Client: My target is acetoacetyl-CoA synthetase from Entelegynae, possibly just one domain: MLKQYGDTLSPDDIYIAIDHIKELKDYICVCQDSVCDDPRNILFVQLKKGCAFTPEVKEEIKKSIQQELSAISVPEVIMEVPGIPRNINNKRMESLVKKIVMTNAIPEVTNIRNPDCLKYFCDIPEIVNYK

My starting antibody Fv, with heavy (HC) and light (LC) chains each numbered sequentially, is: VH: QVQLLESGGKLVKPGGSLRLSCAASGFTFSTYGMIWIRQAPGKGLEWISYINSDGSKIIYADSLMGRFTISRDNAKNSLYLQMNSLRTEDTAVYYCARRMGNLDALSKYPGPILHWGQGTLVTVSS VL: DIVMTQSPLSLPVTPGEPASISCRSSQSLEDSDDNDRLEWYLQKPGQSPQLLIYLASIRYSGVPDRFSGSGSGTDFTLKISRVEAEDAGVYYCMQSLQYPQTFGGGTKVEIK

Backbone model:
């Protein structure tokens, strides 16, 4: 589940809100827990080939989530990654990404279609330094 | 925080041998592939060797001609480069480096080189 | 081995002006997932190299947005939209498609 202020917020709520944005190929949203700071939501996006992650794309993502859900549902972090991990049934692996975000390490994993993308969720200073 | 500290660089005569060490901390060393890269004074970067997390896969640049041996000791969090039959063209700063992300056996492709040590200077001169 | 060729070798730049660096590979760097496996590094004077761009176009976290990477296949470009004094140093491209990984010869950016 994602961080929220009231009713339940799920990753699927975010995905439905942004699925119309043509620049995006795929995306995954997870909650980063913290000892010192509040939990926060991180939205990772993969762009279609030939598209760039511009401030305009980032603002469209924010506006779409705000319009479909609420201003407080907008993830605190939105960043580009080259791929989104999916299992052999083509389902997003949110639990895996959350574990990598929380530990900065790739756990042992099976039944993943695209394991090469996992390294790009590691060693992100904004994520690693959030305490 | 990730730290890589090379040591062992010194002046050595041609034909000599030298062993470089790299002490690693701030990450689970045994799950990462490691790289040696060198840079001759005033020259560009040259990738020289790779060793995967358990040492089962080792690759050298052809230019080394079998004179160098990469190894690791995961119990000591250390990476090594044994250099034999040294030549003047081996004079360089030698960098220990770590790739982005762990568990290199999961990845078909090499990754970006993210963390670099400060380097240790090897001078091969008469 | 994949040969990486950079141009120019030296690039004097006035602060505030754009800069463009070219990198060409001896074979396509496109992988089976349609990613171009090309990185850009900056080595500032007296420092170890640092990662700027990976997969041809993705900025590493904390890299200013004045840096942009583009290109595909065998031809790649790093652009700096408005050069700052801290951007001085030697820029290297590197392919990450296969072992051994190989660097370009470097482009020295000098601030005039």
């Amino acid at each position: 589940m994602l961080k929220q202020y009231g009713d339940t917020l799920s990753p699927d709520d975010i995905y439905i809100a942004i699925d119309h944005i043509k620049e995006l190929k795929d995306y995954i949203c997870v909650c980063q827990d913290s000892v010192c700071d509040d939990p926060r939501n991180i939205l990772f996006v993969q762009l279609k080939k030939g598209c760039a992650f511009t401030p305009e794309v980032k603002e469209e993502i924010k506006k779409s989530i705000q319009q479909e859900l609420s201003a407080i549902s907008v993830p605190e972090v939105i960043m580009e990654v080259p791929g989104i991990p999916r299992n052999i049934n083509n389902k997003r692996m949110e639990s895996l990404v959350k574990k990598i975000v929380m530990t900065n390490a790739i756990p042992e994993v099976t039944n993943i279609r695209n394991p090469d993308c996992l390294k790009y969720f590691c060693d992100i200073p904004e994520i690693v330094n959030y305490k | 925080q990730v730290q890589l500290l090379e040591s062992g660089g010194k002046l050595v005569k041609p034909g000599g041998s030298l062993r470089l060490s790299c002490a690693a901390s701030g990450f689970t060393f045994s799950t990462y592939g490691m790289i040696w890269i060198r840079q001759a004074p005033g020259k560009g970067l040259e990738w020289i060797s790779y060793i995967n997390s358990d040492g089962s896969k080792i690759i050298y640049a052809d230019s080394l001609m079998g004179r160098f041996t990469i190894s690791r000791d995961n119990a000591k969090n250390s990476l090594y480069l044994q250099m034999n039959s040294l030549r003047t063209e081996d004079t360089a700063v030698y960098y220990c480096a770590r790739r982005m992300g762990n568990l290199d056996a999961l990845s078909k492709y090499p990754g970006p080189i993210l963390h670099w040590g400060q380097g240790t200077l090897v001078t091969v001169s008469s | 081995d994949i040969v990486m060729t950079q141009s120019p070798l030296s690039l004097p730049v006035t602060p505030g002006e754009p800069a463009s660096i070219s990198c060409r590979s001896s074979q396509s760097l496109e992988d089976s997932d349609d990613n171009d496996r090309l990185e850009w590094y900056l080595q500032k004077p007296g420092q170890s190299p640092q990662l700027l761009i990976y997969l041809a176009s993705i900025r590493y976290s904390g890299v200013p947005d004045r840096f942009s990477g583009s290109g595909s296949g065998t031809d790649f470009t790093l652009k700096i939209s408005r050069v700052e004094a801290e951007d001085a140093g030697v820029y290297y491209c590197m392919q990450s498609l296969q072992y051994p990984q190989t660097f370009g010869g470097g482009t020295k950016v000098e601030i005039k």

Consultant: All structures and binding outcomes here are computed predictions, not measurements.

Client: What happens with HC S107I, Y109D and P112L plus LC S61T?

Consultant: This mutant is predicted to be damaging. HC Ile107 loses serine's hydrogen bonds to target Asp116 and Lys119. HC Asp109 pairs with that lysine but sits near the like-charged Asp116, which also loses its salt bridge to LC Arg37. The other replacements keep their packing. The start remains the working design.

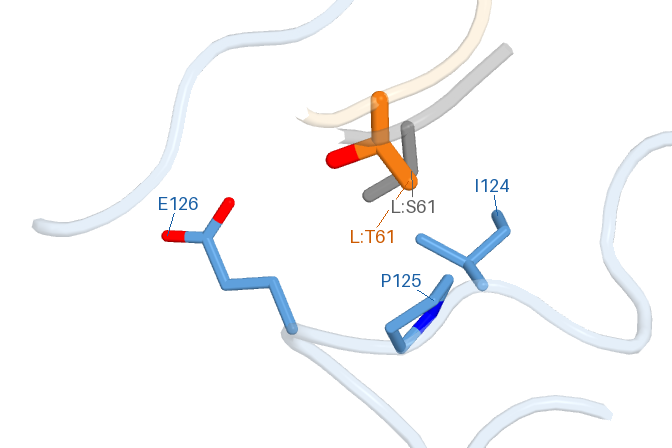
LC S61T beside target Ile124, Pro125 and Glu126, with the old side chain gray, the new orange and target residues blue. These views use one predicted model apiece and draw its polar contacts as dashes; the text follows the consensus of the predictions, so the two can differ.

Client: And HC L103Y alone?

Consultant: It is predicted to be advantageous and enters the working design. Both side chains at this CDR-H3 position rest against target Ile106, so the contacts don't explain the gain.

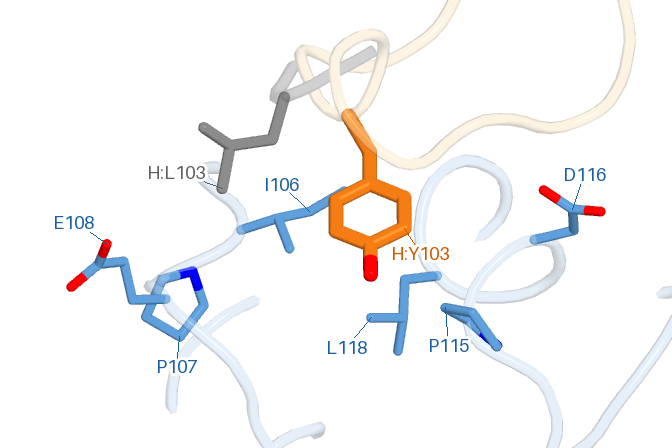
HC L103Y near target Ile106, Pro115 and Leu118.

Client: What about HC M100W and A105P with LC N35H and R37H?

Consultant: The set is predicted to be advantageous, and all four carry forward. HC Trp100 keeps methionine's packing on target Tyr120 and adds hydrogen bonds to the backbone of target Lys119 and Cys122. LC His35 packs and hydrogen-bonds at target Pro82, which asparagine only grazed. LC His37 gives up a hydrogen bond to target Tyr120 but removes a positive charge near Lys119. HC position 105 still makes no steady contact, and HC Tyr103 leaves target Ile106. No single replacement can take the credit.

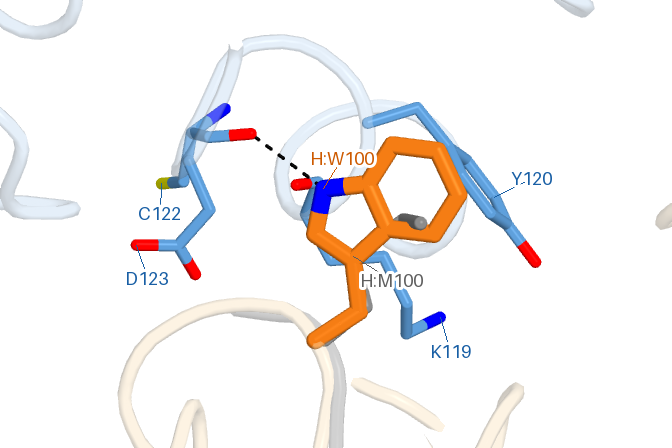
HC M100W with target Lys119, Tyr120, Cys122 and Asp123.

Client: HC N102A and L106I with LC D36G and Y54R?

Consultant: These are predicted to be highly damaging, with no reliable binding pose. Alanine cannot reproduce HC Asn102's side-chain hydrogen bonding at target Ile106, and arginine replaces the LC Tyr54 ring lying against target Pro82 and Tyr120. Either might matter.

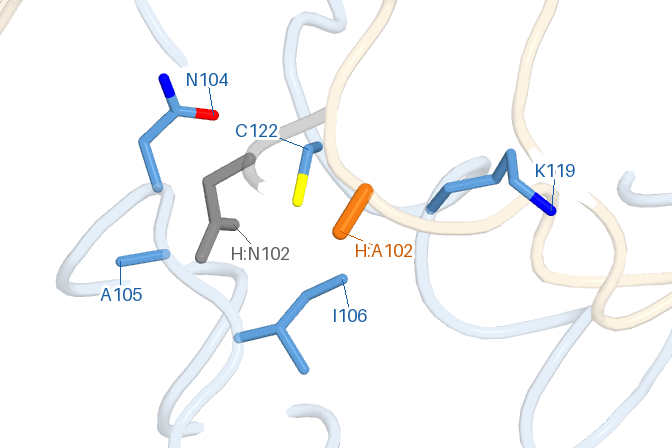
HC N102A, overlaid on the earlier pose, near target Ala105 and Ile106.

Client: HC D104L with LC I58F, Y60H and Y99F?

Consultant: This combination is predicted to be advantageous and becomes the working design. HC Asp104 touched only target Ile106, whereas leucine spans Ile106, Val109 and Pro115, a nonpolar patch that plausibly prefers hydrocarbon to charge. LC Phe58 packs on target Glu80 and Pro82 as isoleucine did, while LC His60 and Phe99 make no steady contact. The gain comes despite HC Tyr32 and Ser107 losing hydrogen bonds.

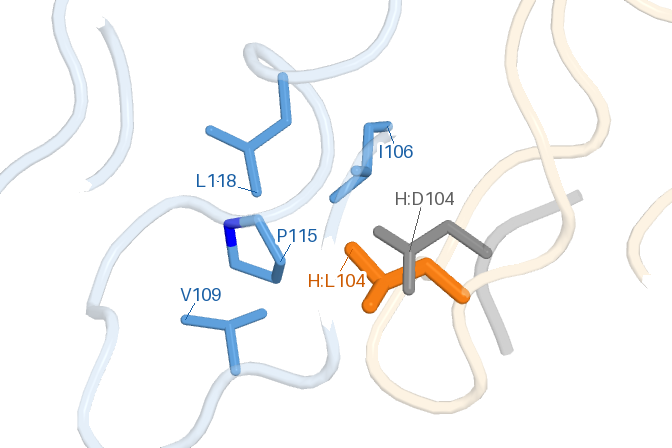
HC D104L with target Ile106, Val109, Pro115 and Leu118.

Client: Suppose we take HC L104D, K108G and P112V with LC F58I?

Consultant: That is predicted to be severely damaging. HC position 104 loses the nonpolar patch, 108 its backbone hydrogen bond to target Asp116, and 112 its packing on target Tyr120. LC Ile58 keeps the same partners, so suspicion falls on the heavy chain.

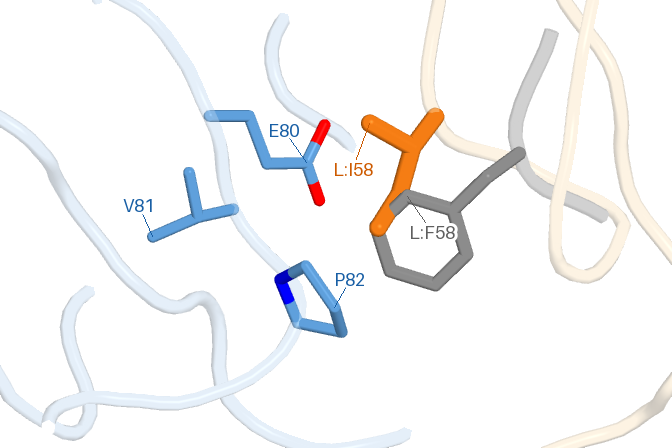
LC F58I beside target Glu80, Val81 and Pro82.

Client: HC Y32N, G101N, S107T and G111A?

Consultant: Together they are predicted to be very damaging. HC Asn101, Thr107 and Ala111 turn glancing contacts into packing on target Cys122, Asp116 and Lys119 respectively, while HC Asn32 makes no steady contact. However, HC Asn102 lets go of target Ile106. Filling the space beside the glycines may distort CDR-H3.

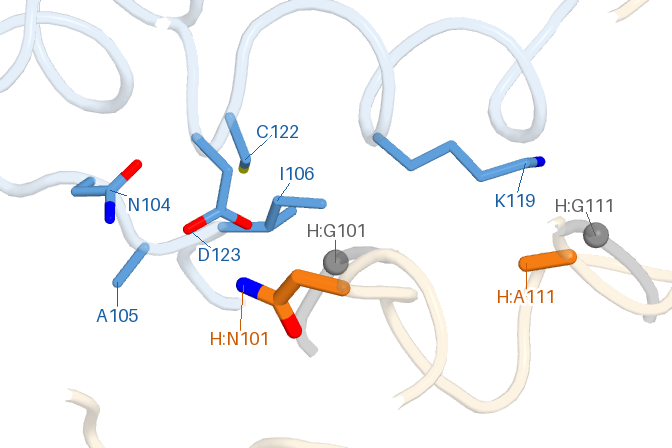
HC G101N and G111A near target Ile106, Lys119, Cys122 and Asp123.

Client: Just HC R99K?

Consultant: It is predicted to be tolerated, with little change, and is not carried forward. Arginine only brushes target Lys119, and lysine keeps the charge without steady contact. HC Leu104 slips off target Val109 at no evident cost.

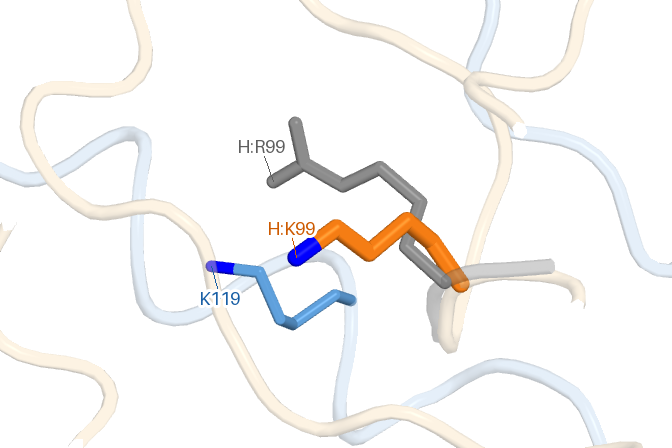
HC R99K near target Lys119.

Client: HC Y32R, Y109M and L114I with LC L55D?

Consultant: The mutant is predicted to be strongly damaging. HC Arg32 gains hydrogen bonds to target Asn104 and a salt bridge to Asp123. But HC Met109 loses the backbone bond to target Asp116, HC Ile114 only skims target Asp123, and LC Asp55 trades packing on target Pro82 for a hydrogen bond to Tyr120. The new polar contacts apparently fail to compensate.

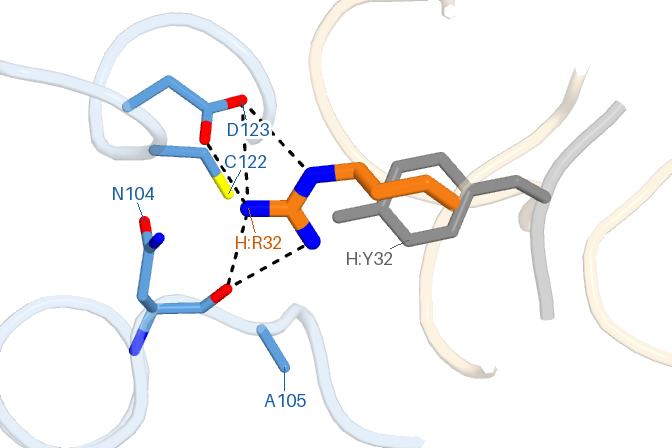
HC Y32R with target Asn104 and Asp123.

Client: HC Y32L, N102M and P112V with LC Y54I?

Consultant: They are predicted to be highly damaging, and no dependable pose emerges. Methionine lacks the amide that HC Asn102 offers target Ile106, and two residues that pack on target Tyr120, HC Pro112 and LC Tyr54, change at once. The causes cannot be separated.

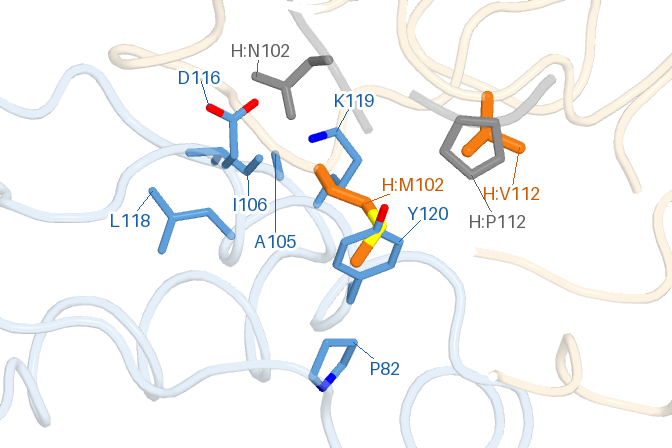
HC N102M and P112V, overlaid on the earlier pose, near target Ile106 and Tyr120.

Client: HC G101W and P112I with LC L55M and F58L?

Consultant: This set is predicted to be severely damaging, leaving the pose uncertain. Tryptophan may not fit where HC Gly101 passes target Lys119, Cys122 and Asp123. The other three replace residues that pack around target Pro82 and Tyr120.

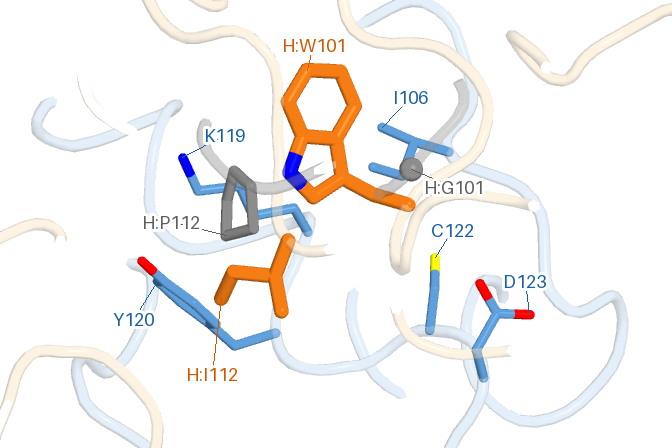
HC G101W and P112I near target Lys119, Tyr120, Cys122 and Asp123.

Client: HC N102E, L106S and L114N with LC L55Y?

Consultant: That mutant is predicted to be very damaging. HC Glu102 loses the hydrogen bond to target Ile106, perhaps because a carboxylate cannot donate one. HC Asn114 and Arg98 both lose target Asp123. HC Ser106 and LC Tyr55 keep their packing partners, and new CDR-L1 salt bridges bring no rescue.

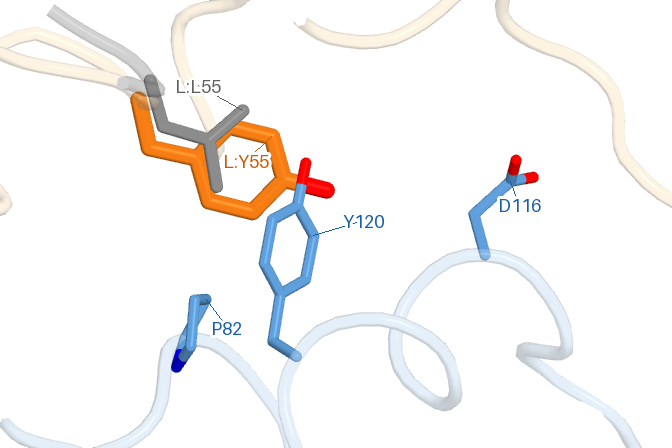
LC L55Y with target Pro82, Asp116 and Tyr120.

Client: HC Y32G, L106M, S107P and L114E?

Consultant: These are predicted to be strongly damaging, and the pose shifts. HC Met106 leaves target Pro115 and HC Glu114 leaves target Asp123, possibly through charge repulsion. HC Arg98's salt bridge and HC Trp100's hydrogen bonds also disappear.

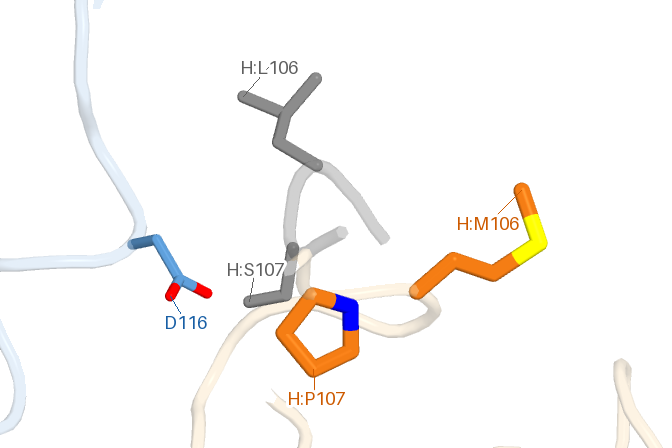
HC L106M and S107P near target Asp116, with the old binder overlaid on the new pose.

Client: HC L106D and K108D with LC D34G and F58I?

Consultant: The combination is predicted to be highly damaging. HC Asp106 loses target Pro115. HC Asp108 pairs with target Lys119 but crowds the like-charged Asp116, and both backbone bonds to that aspartate vanish. LC Gly34 loosens contact with target Lys49, while LC Ile58 retains its packing.

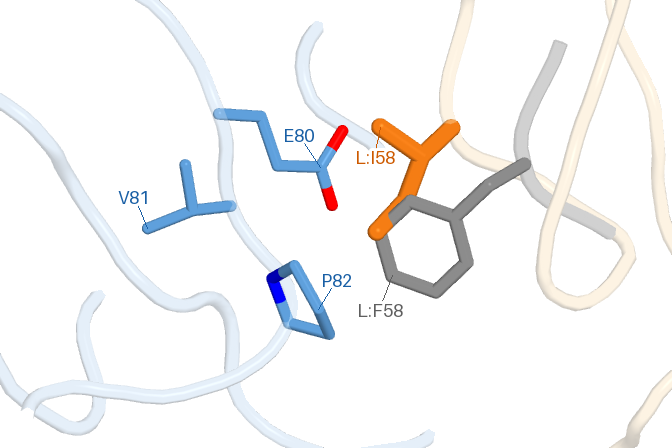
LC F58I with target Glu80, Val81 and Pro82.

Client: HC L104G by itself?

Consultant: It is predicted to be damaging. Without a side chain, this position loses target Ile106, Val109 and Pro115. The single replacement shows that leucine contributes in the model, probably by covering that patch.

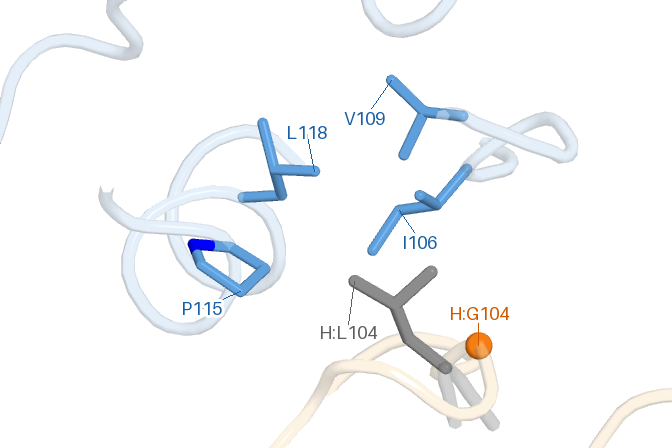
HC L104G near target Ile106, Val109, Pro115 and Leu118.

Client: HC L106A, K108G, Y109N and P112I?

Consultant: They are predicted to be severely damaging. HC Ala106 loses target Pro115, and neither HC Gly108 nor Asn109 keeps its backbone bond to target Asp116. HC Ile112 still packs on target Tyr120, but HC Leu104 loses most of its patch, suggesting the loop has loosened.

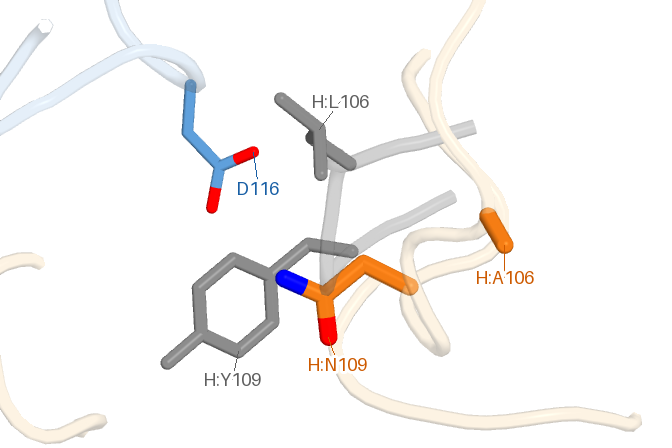
HC L106A and Y109N near target Asp116, with the old binder overlaid on the new pose.

Client: Which design is best overall?

Consultant: The working design, with HC M100W, L103Y, D104L and A105P plus LC N35H, R37H, I58F, Y60H and Y99F. It is predicted to bind far better than the start, with a confidently modelled interface.

Its sequence is: VH: QVQLLESGGKLVKPGGSLRLSCAASGFTFSTYGMIWIRQAPGKGLEWISYINSDGSKIIYADSLMGRFTISRDNAKNSLYLQMNSLRTEDTAVYYCARRWGNYLPLSKYPGPILHWGQGTLVTVSS VL: DIVMTQSPLSLPVTPGEPASISCRSSQSLEDSDDHDHLEWYLQKPGQSPQLLIYLASFRHSGVPDRFSGSGSGTDFTLKISRVEAEDAGVYYCMQSLQFPQTFGGGTKVEIK

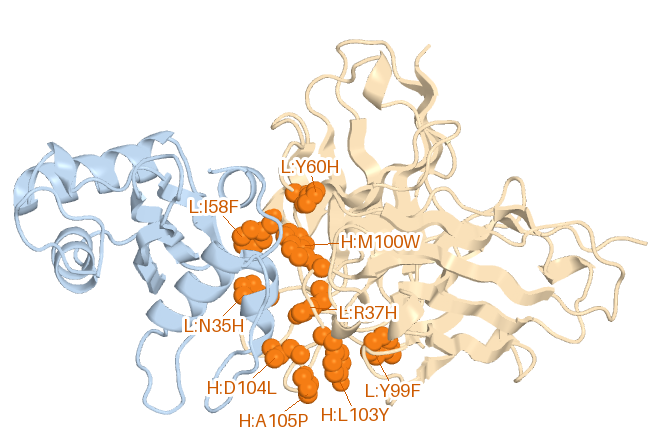
The final complex, with the target pale blue, the binder pale orange and changed side chains as orange spheres.

Client: What does this target want from a binder?

Consultant: The predictions favor a CDR-H3 that combines nonpolar packing with backbone hydrogen bonds. HC Leu104 and Leu106 cover the target's Ile106, Val109 and Pro115 patch. HC Trp100 and Asn102 bond to target backbone, HC Arg98 pairs with target Asp123, and the backbone of HC 108 and 109 holds target Asp116. HC Pro112 and LC Tyr54 and Leu55 surround target Tyr120, while LC His35 and Phe58 pack on target Pro82.

They disfavor stripping the side chain from HC 104. Less certainly, since those replacements come in groups, they argue against enlarging HC Gly101, replacing HC Asn102, Leu106, Pro112 or Leu114, and placing acidic residues near target Asp116. Extra salt bridges do not appear to repay the loss of these contacts.